Scientist: A lone tyrosine sits among isoleucines and arginines on a helix of our target, the response regulator rcp1 from Sporocytophaga.

The target sequence is: MPEKKFNKVLLVDDDKINNYINLRLIRRIGLSEEIIVTNNGQEAITYLKKCDKNELPTLILLDINMPVMDGFEFLEEYEKLKVNTVERPMIVVLTTSTNTNDIKKVESSPIAAGYINKPLTEENLLGFIRRNASVV

The starting minibinder, 83 residues long, is: QSKEAMFEKQKRSLKDLYRQSRQLFVEVLGEILGDPELVSVALDVFKEMGIDEKELERDAKKYAKDEEIARKIMEIYREAMNQ

A model of the two together, with the target as the first chain:
Amino acid sequence: MPEKKFNKVLLVDDDKINNYINLRLIRRIGLSEEIIVTNNGQEAITYLKKCDKNELPTLILLDINMPVMDGFEFLEEYEKLKVNTVERPMIVVLTTSTNTNDIKKVESSPIAAGYINKPLTEENLLGFIRRNASVV
Amino acid sequence: QSKEAMFEKQKRSLKDLYRQSRQLFVEVLGEILGDPELVSVALDVFKEMGIDEKELERDAKKYAKDEEIARKIMEIYREAMNQ
């Protein structure tokens, strides 16, 4: 029952077509009723700084290769925000990379839940969520 | 340039979508009709992939939100192939 799992999803991707694809996928699954789209890491950070604590996204889909602020820079800036919430967001990195350095960076991040190789599908997204919902 | 790199990235995304799901491909085409830059991406995708007209027309009739959107998709396709 994924329908009420996430109050708000934040999409962070400079590819407008990919944002449309992911938006429609999330809607089809019924994963969230509110989806915020941003086109680079800086826009996403700016949005997050303006959010009230009760309005923060609980799922963030984050592309790595973006201009202005890439996905790794976003993770660093997010960590500096020191968001004090009861529920921490699930931050999922989306990548086409098989580069072991990129993978190691994601795995070493204290705040990224992990990565999914693009293209995003219902199966890989729900599978990821299920694996990472088993906390403690 | 940055704009050219983004155009190629968006083209790749749309090509991959076509290979993955004809339904999502048509749905996304419907969303981008109001954006001339993204329509330009779709024009190139139609030409470069050699998408069959009759196949696309059936997909558009089946998956587009309404008949007007299906017609606009086919108008763009025919424009691309007329070049």

Colleague: Every structure and outcome here is computed, not measured. Each trial is compared with the incumbent, the best design so far.

Scientist: Say we engineer isoleucine 32 to leucine into the binder. Gain, loss, or no real change in binding?

Colleague: A predicted loss. In the binder's second helix, Ile32 rests against target Tyr20, whereas leucine meets target Ile17 instead. The two side chains are equal in size, so branching probably matters. Isoleucine stays.

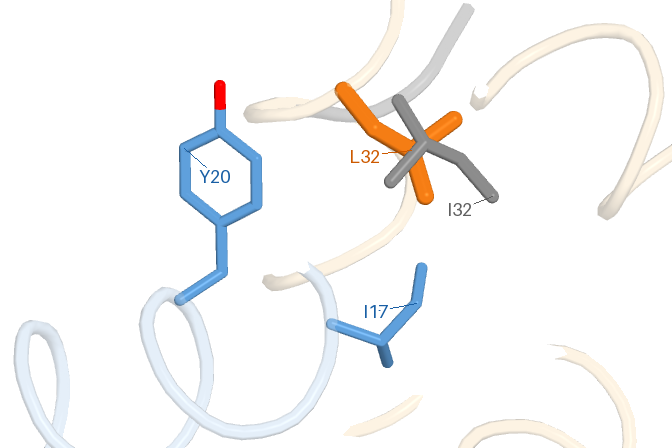
Isoleucine 32 to leucine, with the old side chain gray, the new one orange, and target Ile17 and Tyr20 blue. Only one of the repeated predictions is pictured each time, with dashes for its possible hydrogen bonds; the text follows the consensus of the predictions, so the two can differ.

Scientist: Tell me whether the variant with leucine 17 to isoleucine and glutamine 20 to methionine gains or loses affinity.

Colleague: Neither; predicted affinity is about the same. Binder position 17 still touches target Ile21, while methionine keeps the contact with target Pro119 and adds Thr121. Neither first-helix replacement is kept.

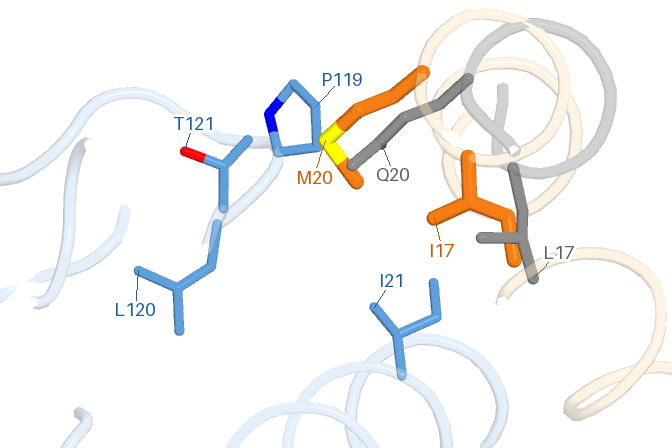
Leucine 17 to isoleucine and glutamine 20 to methionine, with target Ile21, Pro119, Leu120 and Thr121.

Scientist: Would leucine 14 to glutamate with glutamate 31 to asparagine likely compromise the binder's hold?

Colleague: Yes, severely, in the prediction. The incumbent's Leu14 lies against target Ile17, and its Glu31 touches target Tyr20 and forms a salt bridge with Arg24. The variant cannot be placed reliably and is dropped. Putting charge beside a hydrophobic residue and removing a salt bridge could each contribute.

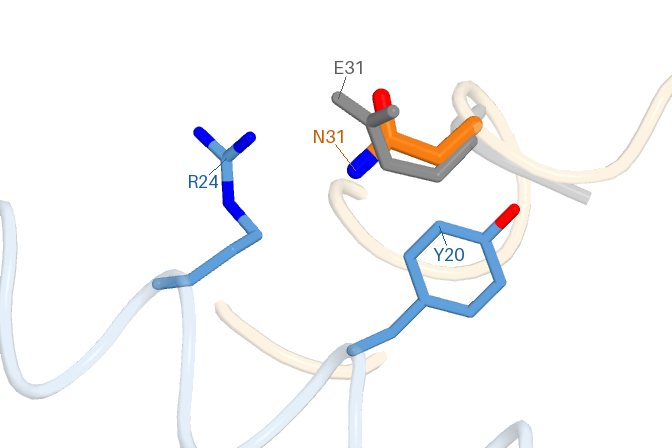
Glutamate 31 to asparagine, overlaid on the earlier design's pose, with target Tyr20 and Arg24.

Scientist: Would the variant with valine 28 to leucine and aspartate 35 to glutamate bind less well than the incumbent?

Colleague: No, it is predicted to bind better, and both replacements carry forward. Binder Leu28 keeps valine's contacts with target Tyr20 and Ile21 and adds Ile17. In a binder loop, Asp35 only grazes target Lys16, whereas Glu35 leans on target Tyr20 and hydrogen-bonds to it. Longer reach may help, but neither replacement can take the credit alone.

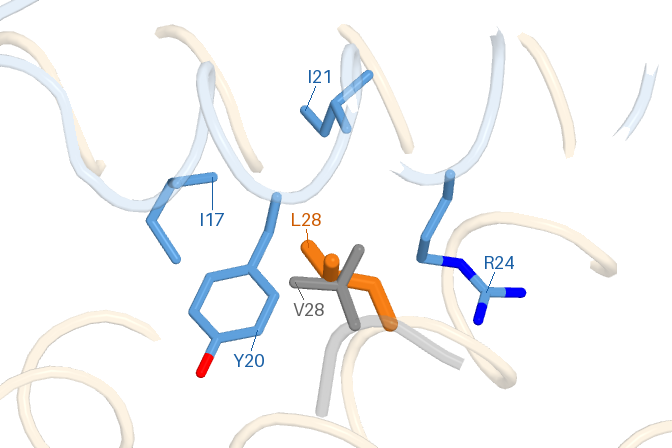
Valine 28 to leucine, with target Ile17, Tyr20, Ile21 and Arg24.

Scientist: Suppose I introduce lysine 9 to histidine and leucine 28 to lysine. What happens to binding?

Colleague: Predicted binding decreases sharply, so the incumbent stands. Its Lys9, in the first helix, forms salt bridges with target Asp13, Asp14 and Asp63, while its Leu28 covers a hydrophobic patch. The variant has no dependable pose, but it plausibly removes charge where that is welcome and adds it where it is not.

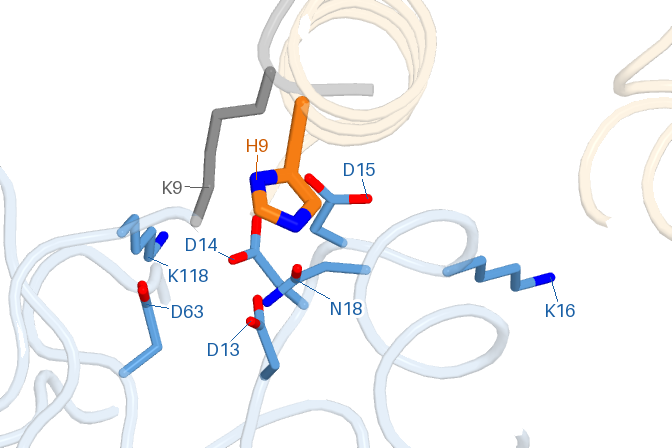
Lysine 9 to histidine, overlaid on the earlier design's pose, with target Asp13, Asp14, Asp15 and Asp63.

Scientist: Would glutamate 27 to aspartate be a gain or a loss for binding?

Colleague: A computed loss. Binder Glu27 pairs with target Arg24, which aspartate hardly reaches. The charge is the same, so the side chain, shorter by one carbon, is the likely cause. Glutamate stays.

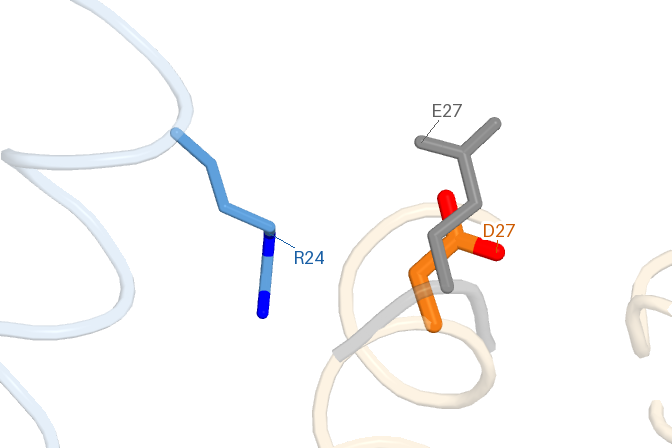
Glutamate 27 to aspartate, with target Arg24.

Scientist: Say we engineer in lysine 9 to histidine alone. Gain, loss, or no real change?

Colleague: A large predicted loss, so it is discarded. Histidine hydrogen-bonds to target Asp15 and Asn18, but gives up lysine's salt bridges and its hydrogen bond to the backbone of target Asn65. Shorter and mostly neutral, it seems a poor match for clustered aspartates.

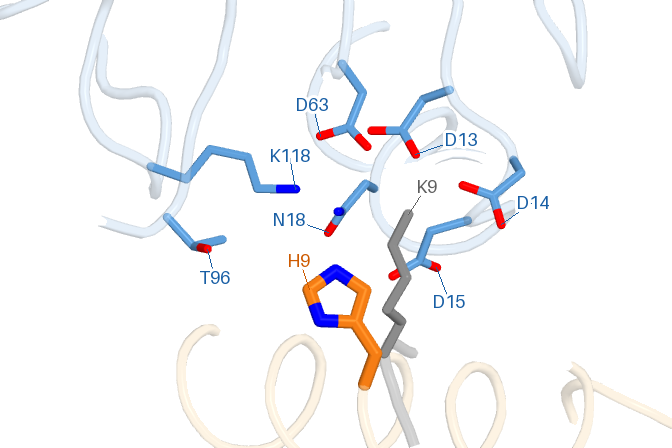
Lysine 9 to histidine, with target Asp13, Asp14, Asp15, Asn18 and Asp63.

Scientist: Tell me whether the lysine 9 to serine variant gains or loses affinity.

Colleague: It loses predicted affinity, and lysine stays. Serine hydrogen-bonds to target Asp15 but makes no salt bridges, again suggesting a need for a long, positive side chain. The contacts do not clearly explain why it costs less than histidine.

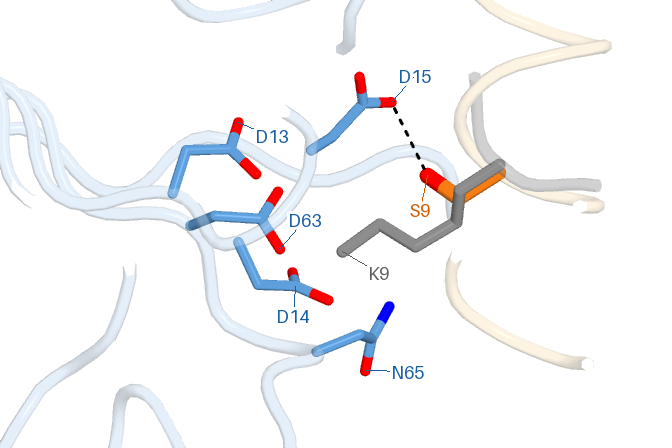
Lysine 9 to serine, with target Asp13, Asp14, Asp15, Asp63 and Asn65.

Scientist: Would glutamine 23 to glutamate with glutamate 35 to aspartate likely compromise the hold?

Colleague: Yes, the modelled hold weakens, and neither is kept. Binder position 23 has no lasting target contact either way. Position 35 trades its contacts with target Tyr20 for a salt bridge to Lys16, and binder Leu28 loses touch with target Ile21. That lost packing may matter, though the added charge at 23 could too.

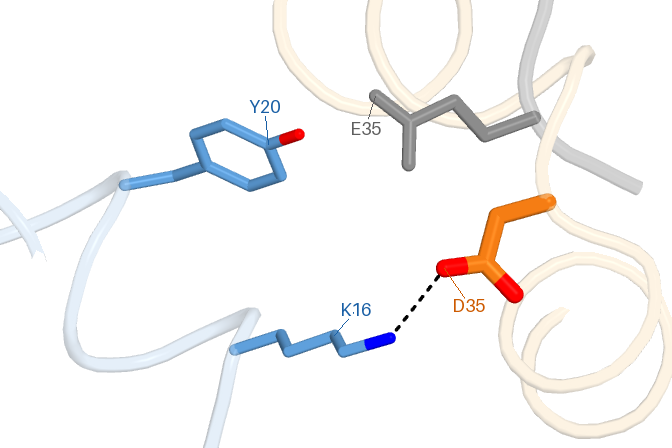
Glutamate 35 to aspartate, with target Lys16 and Tyr20.

Scientist: Would the variant with leucine 17 to glycine and serine 21 to aspartate bind less well than the incumbent?

Colleague: No, it is expected to bind better, and it becomes the incumbent. Glycine largely gives up leucine's contact with target Ile21, but binder Leu24 now settles against target Ile21 and Arg24. In the binder's loop, Asp21 forms a salt bridge with target Arg24, where serine has no regular partner. The charge pair, the freed space or both may be responsible.

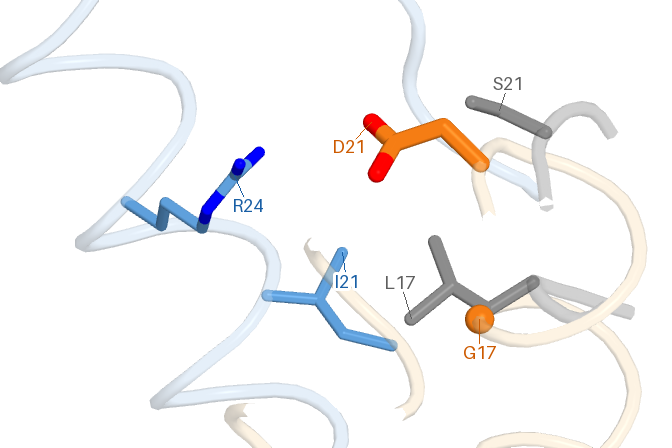
Leucine 17 to glycine and serine 21 to aspartate, with target Ile21 and Arg24.

Scientist: Suppose I introduce glutamine 10 to asparagine and leucine 28 to valine. What happens to binding?

Colleague: Predicted binding roughly stays put, and the incumbent remains. Binder position 28 loses target Ile17, while binder Asn10 picks it up and binder Glu31 gains a salt bridge to target Arg24. Binder Lys9 loses its bridge to target Asp13. These shifts may offset one another.

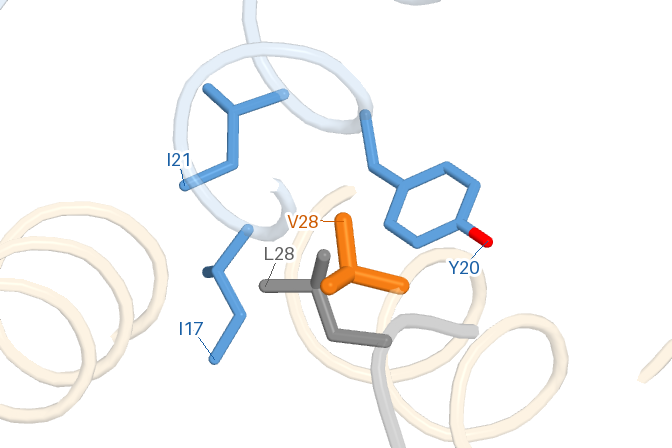
Leucine 28 to valine, with target Ile17, Tyr20 and Ile21.

Scientist: Would arginine 71 to lysine be a gain or a loss?

Colleague: Neither one, by the prediction. In the binder's fifth helix, neither side chain holds a contact with the target, and the charge is preserved. Arginine stays.

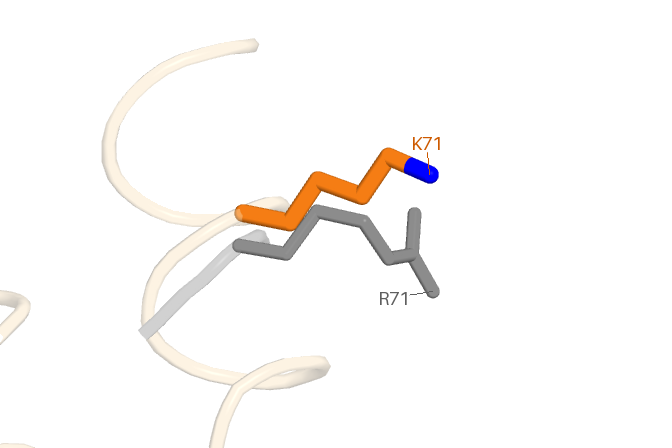
Arginine 71 to lysine, with no target residue close enough to draw.

Scientist: Say we engineer in glutamine 1 to serine and serine 13 to asparagine. Gain, loss, or no real change?

Colleague: A large computed loss, so both are dropped. Binder Gln1 only brushes the target loop around Met66, whereas binder Ser13 hydrogen-bonds to target Asp15 and nestles against Ile17 and Asn18. Asparagine may crowd that spot, but the replacements come together and the variant's placement is too uncertain to tell.

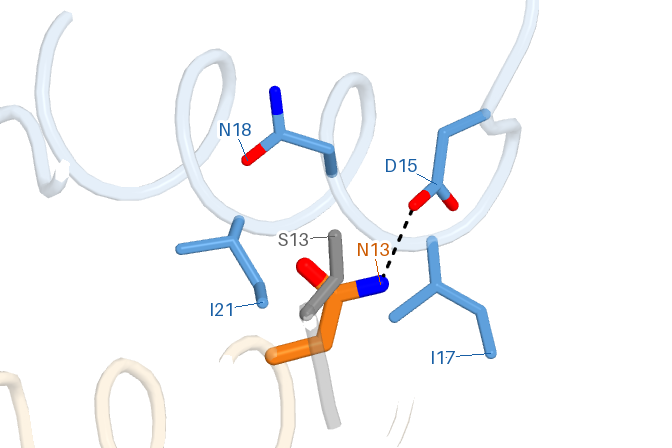
Serine 13 to asparagine, with target Asp15, Ile17, Asn18 and Ile21.

Scientist: Tell me whether the variant with leucine 28 to valine and glutamate 35 to aspartate gains or loses affinity.

Colleague: Neither; modelled affinity hardly moves, so the incumbent stands. Valine loses target Ile17, and aspartate loses the salt bridge that binder Glu35 now makes with target Lys16. Perhaps in compensation, binder Glu31 pairs with target Arg24, and binder Gln20 hydrogen-bonds to the backbone of target Leu120. This undoes an earlier favorable pair, so its benefit seems to depend on the surrounding residues.

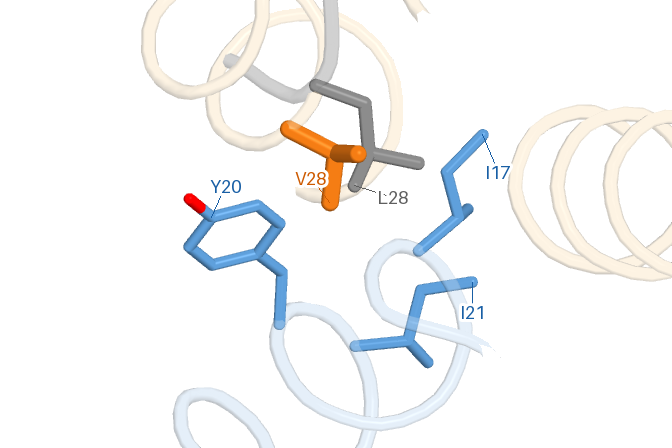
Leucine 28 to valine, beside target Ile17, Tyr20 and Ile21.

Scientist: Would leucine 14 to phenylalanine with leucine 38 to serine likely compromise the hold?

Colleague: Yes, the hold is predicted to weaken, and both leucines stay. Binder position 14 still meets target Ile17, while position 38, in the third helix, loses its faint touch on that residue. Such small contact changes leave the cause unclear.

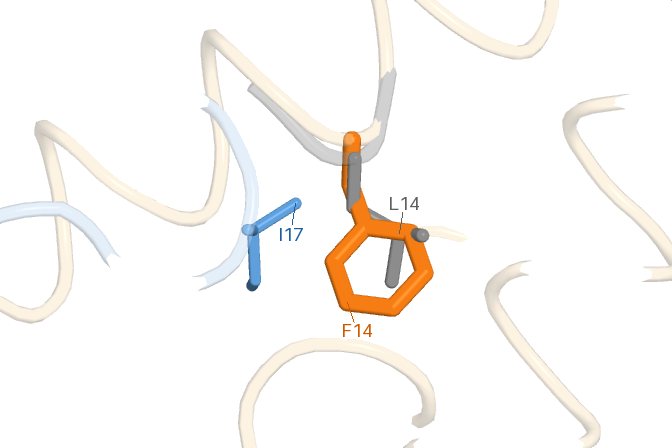
Leucine 14 to phenylalanine, with target Ile17.

Scientist: Would the glutamine 20 to leucine variant bind less well than the incumbent?

Colleague: No, it is computed to bind better, and it takes over. Binder Gln20 only skims target Ile21 and Leu120, whereas leucine sits against target Pro119, whose nonpolar ring plausibly suits it. Methionine also reaches that proline in an earlier paired trial, without a gain, so shape or context probably matters too.

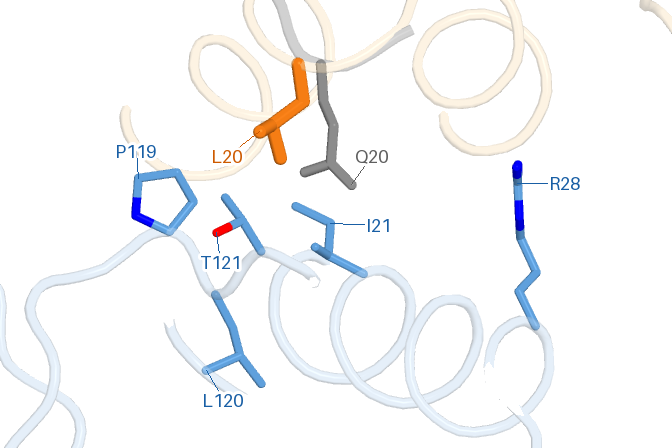
Glutamine 20 to leucine, with target Ile21, Arg28, Pro119, Leu120 and Thr121.

Scientist: Suppose I introduce glutamine 10 to isoleucine and aspartate 16 to asparagine. What happens to binding?

Colleague: Predicted binding decreases greatly, and neither is kept. Binder Ile10 lies against target Ile17, which glutamine scarcely touches, and binder position 16 stays on target Pro119. Binder Met6 loses target Asp14, but the contacts do not account for so large a drop.

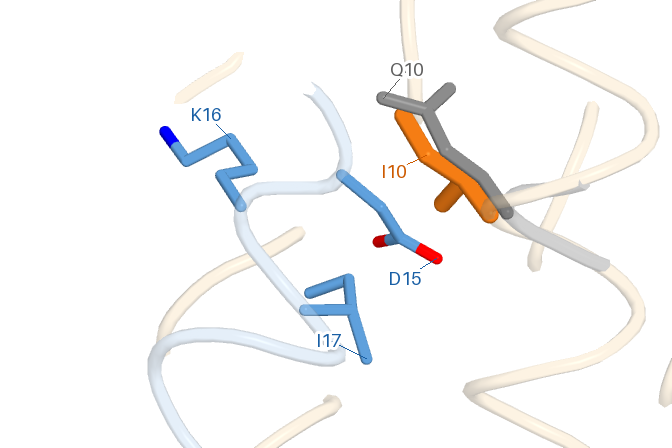
Glutamine 10 to isoleucine, with target Asp15, Lys16 and Ile17.

Scientist: Which design is best overall?

Colleague: The one combining leucine 17 to glycine, glutamine 20 to leucine, serine 21 to aspartate, valine 28 to leucine and aspartate 35 to glutamate. It is predicted to bind far better than the start, with a confidently modelled interface.

Its sequence is: QSKEAMFEKQKRSLKDGYRLDRQLFVELLGEILGEPELVSVALDVFKEMGIDEKELERDAKKYAKDEEIARKIMEIYREAMNQ

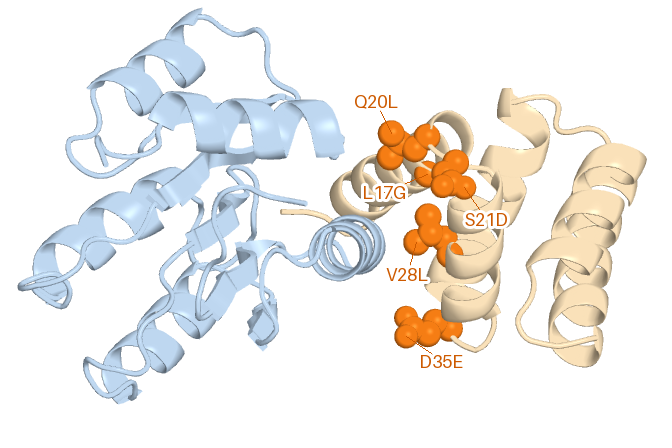
The whole final complex, with the target pale blue, the binder pale orange, and side chains that differ from the start as orange spheres.

Scientist: So what does this target want from a binder?

Colleague: The predictions favor a long, positive side chain, lysine, at binder position 9, facing target Asp13, Asp14 and Asp63. Opposite target Arg24 they favor acids with enough reach: glutamate at binder position 27 and aspartate at 21, which also pairs with target Arg28 and is only tested alongside glycine at 17.

They favor nonpolar packing on target Ile17, Tyr20 and Ile21, supplied by binder Leu14, Leu24 and Leu28, with binder Leu20 against target Pro119. Binder positions 28 and 35 show some latitude, depending on their surroundings. On evidence from paired replacements, they also favor keeping the binder's small Ser13 by target Asp15 and its Glu31 by target Tyr20.

In the binder, they argue against histidine or serine at 9, aspartate at 27 and leucine at 32. Less directly, they warn against charge at 14 or 28, extra bulk at 13, and combining isoleucine at 10 with asparagine at 16.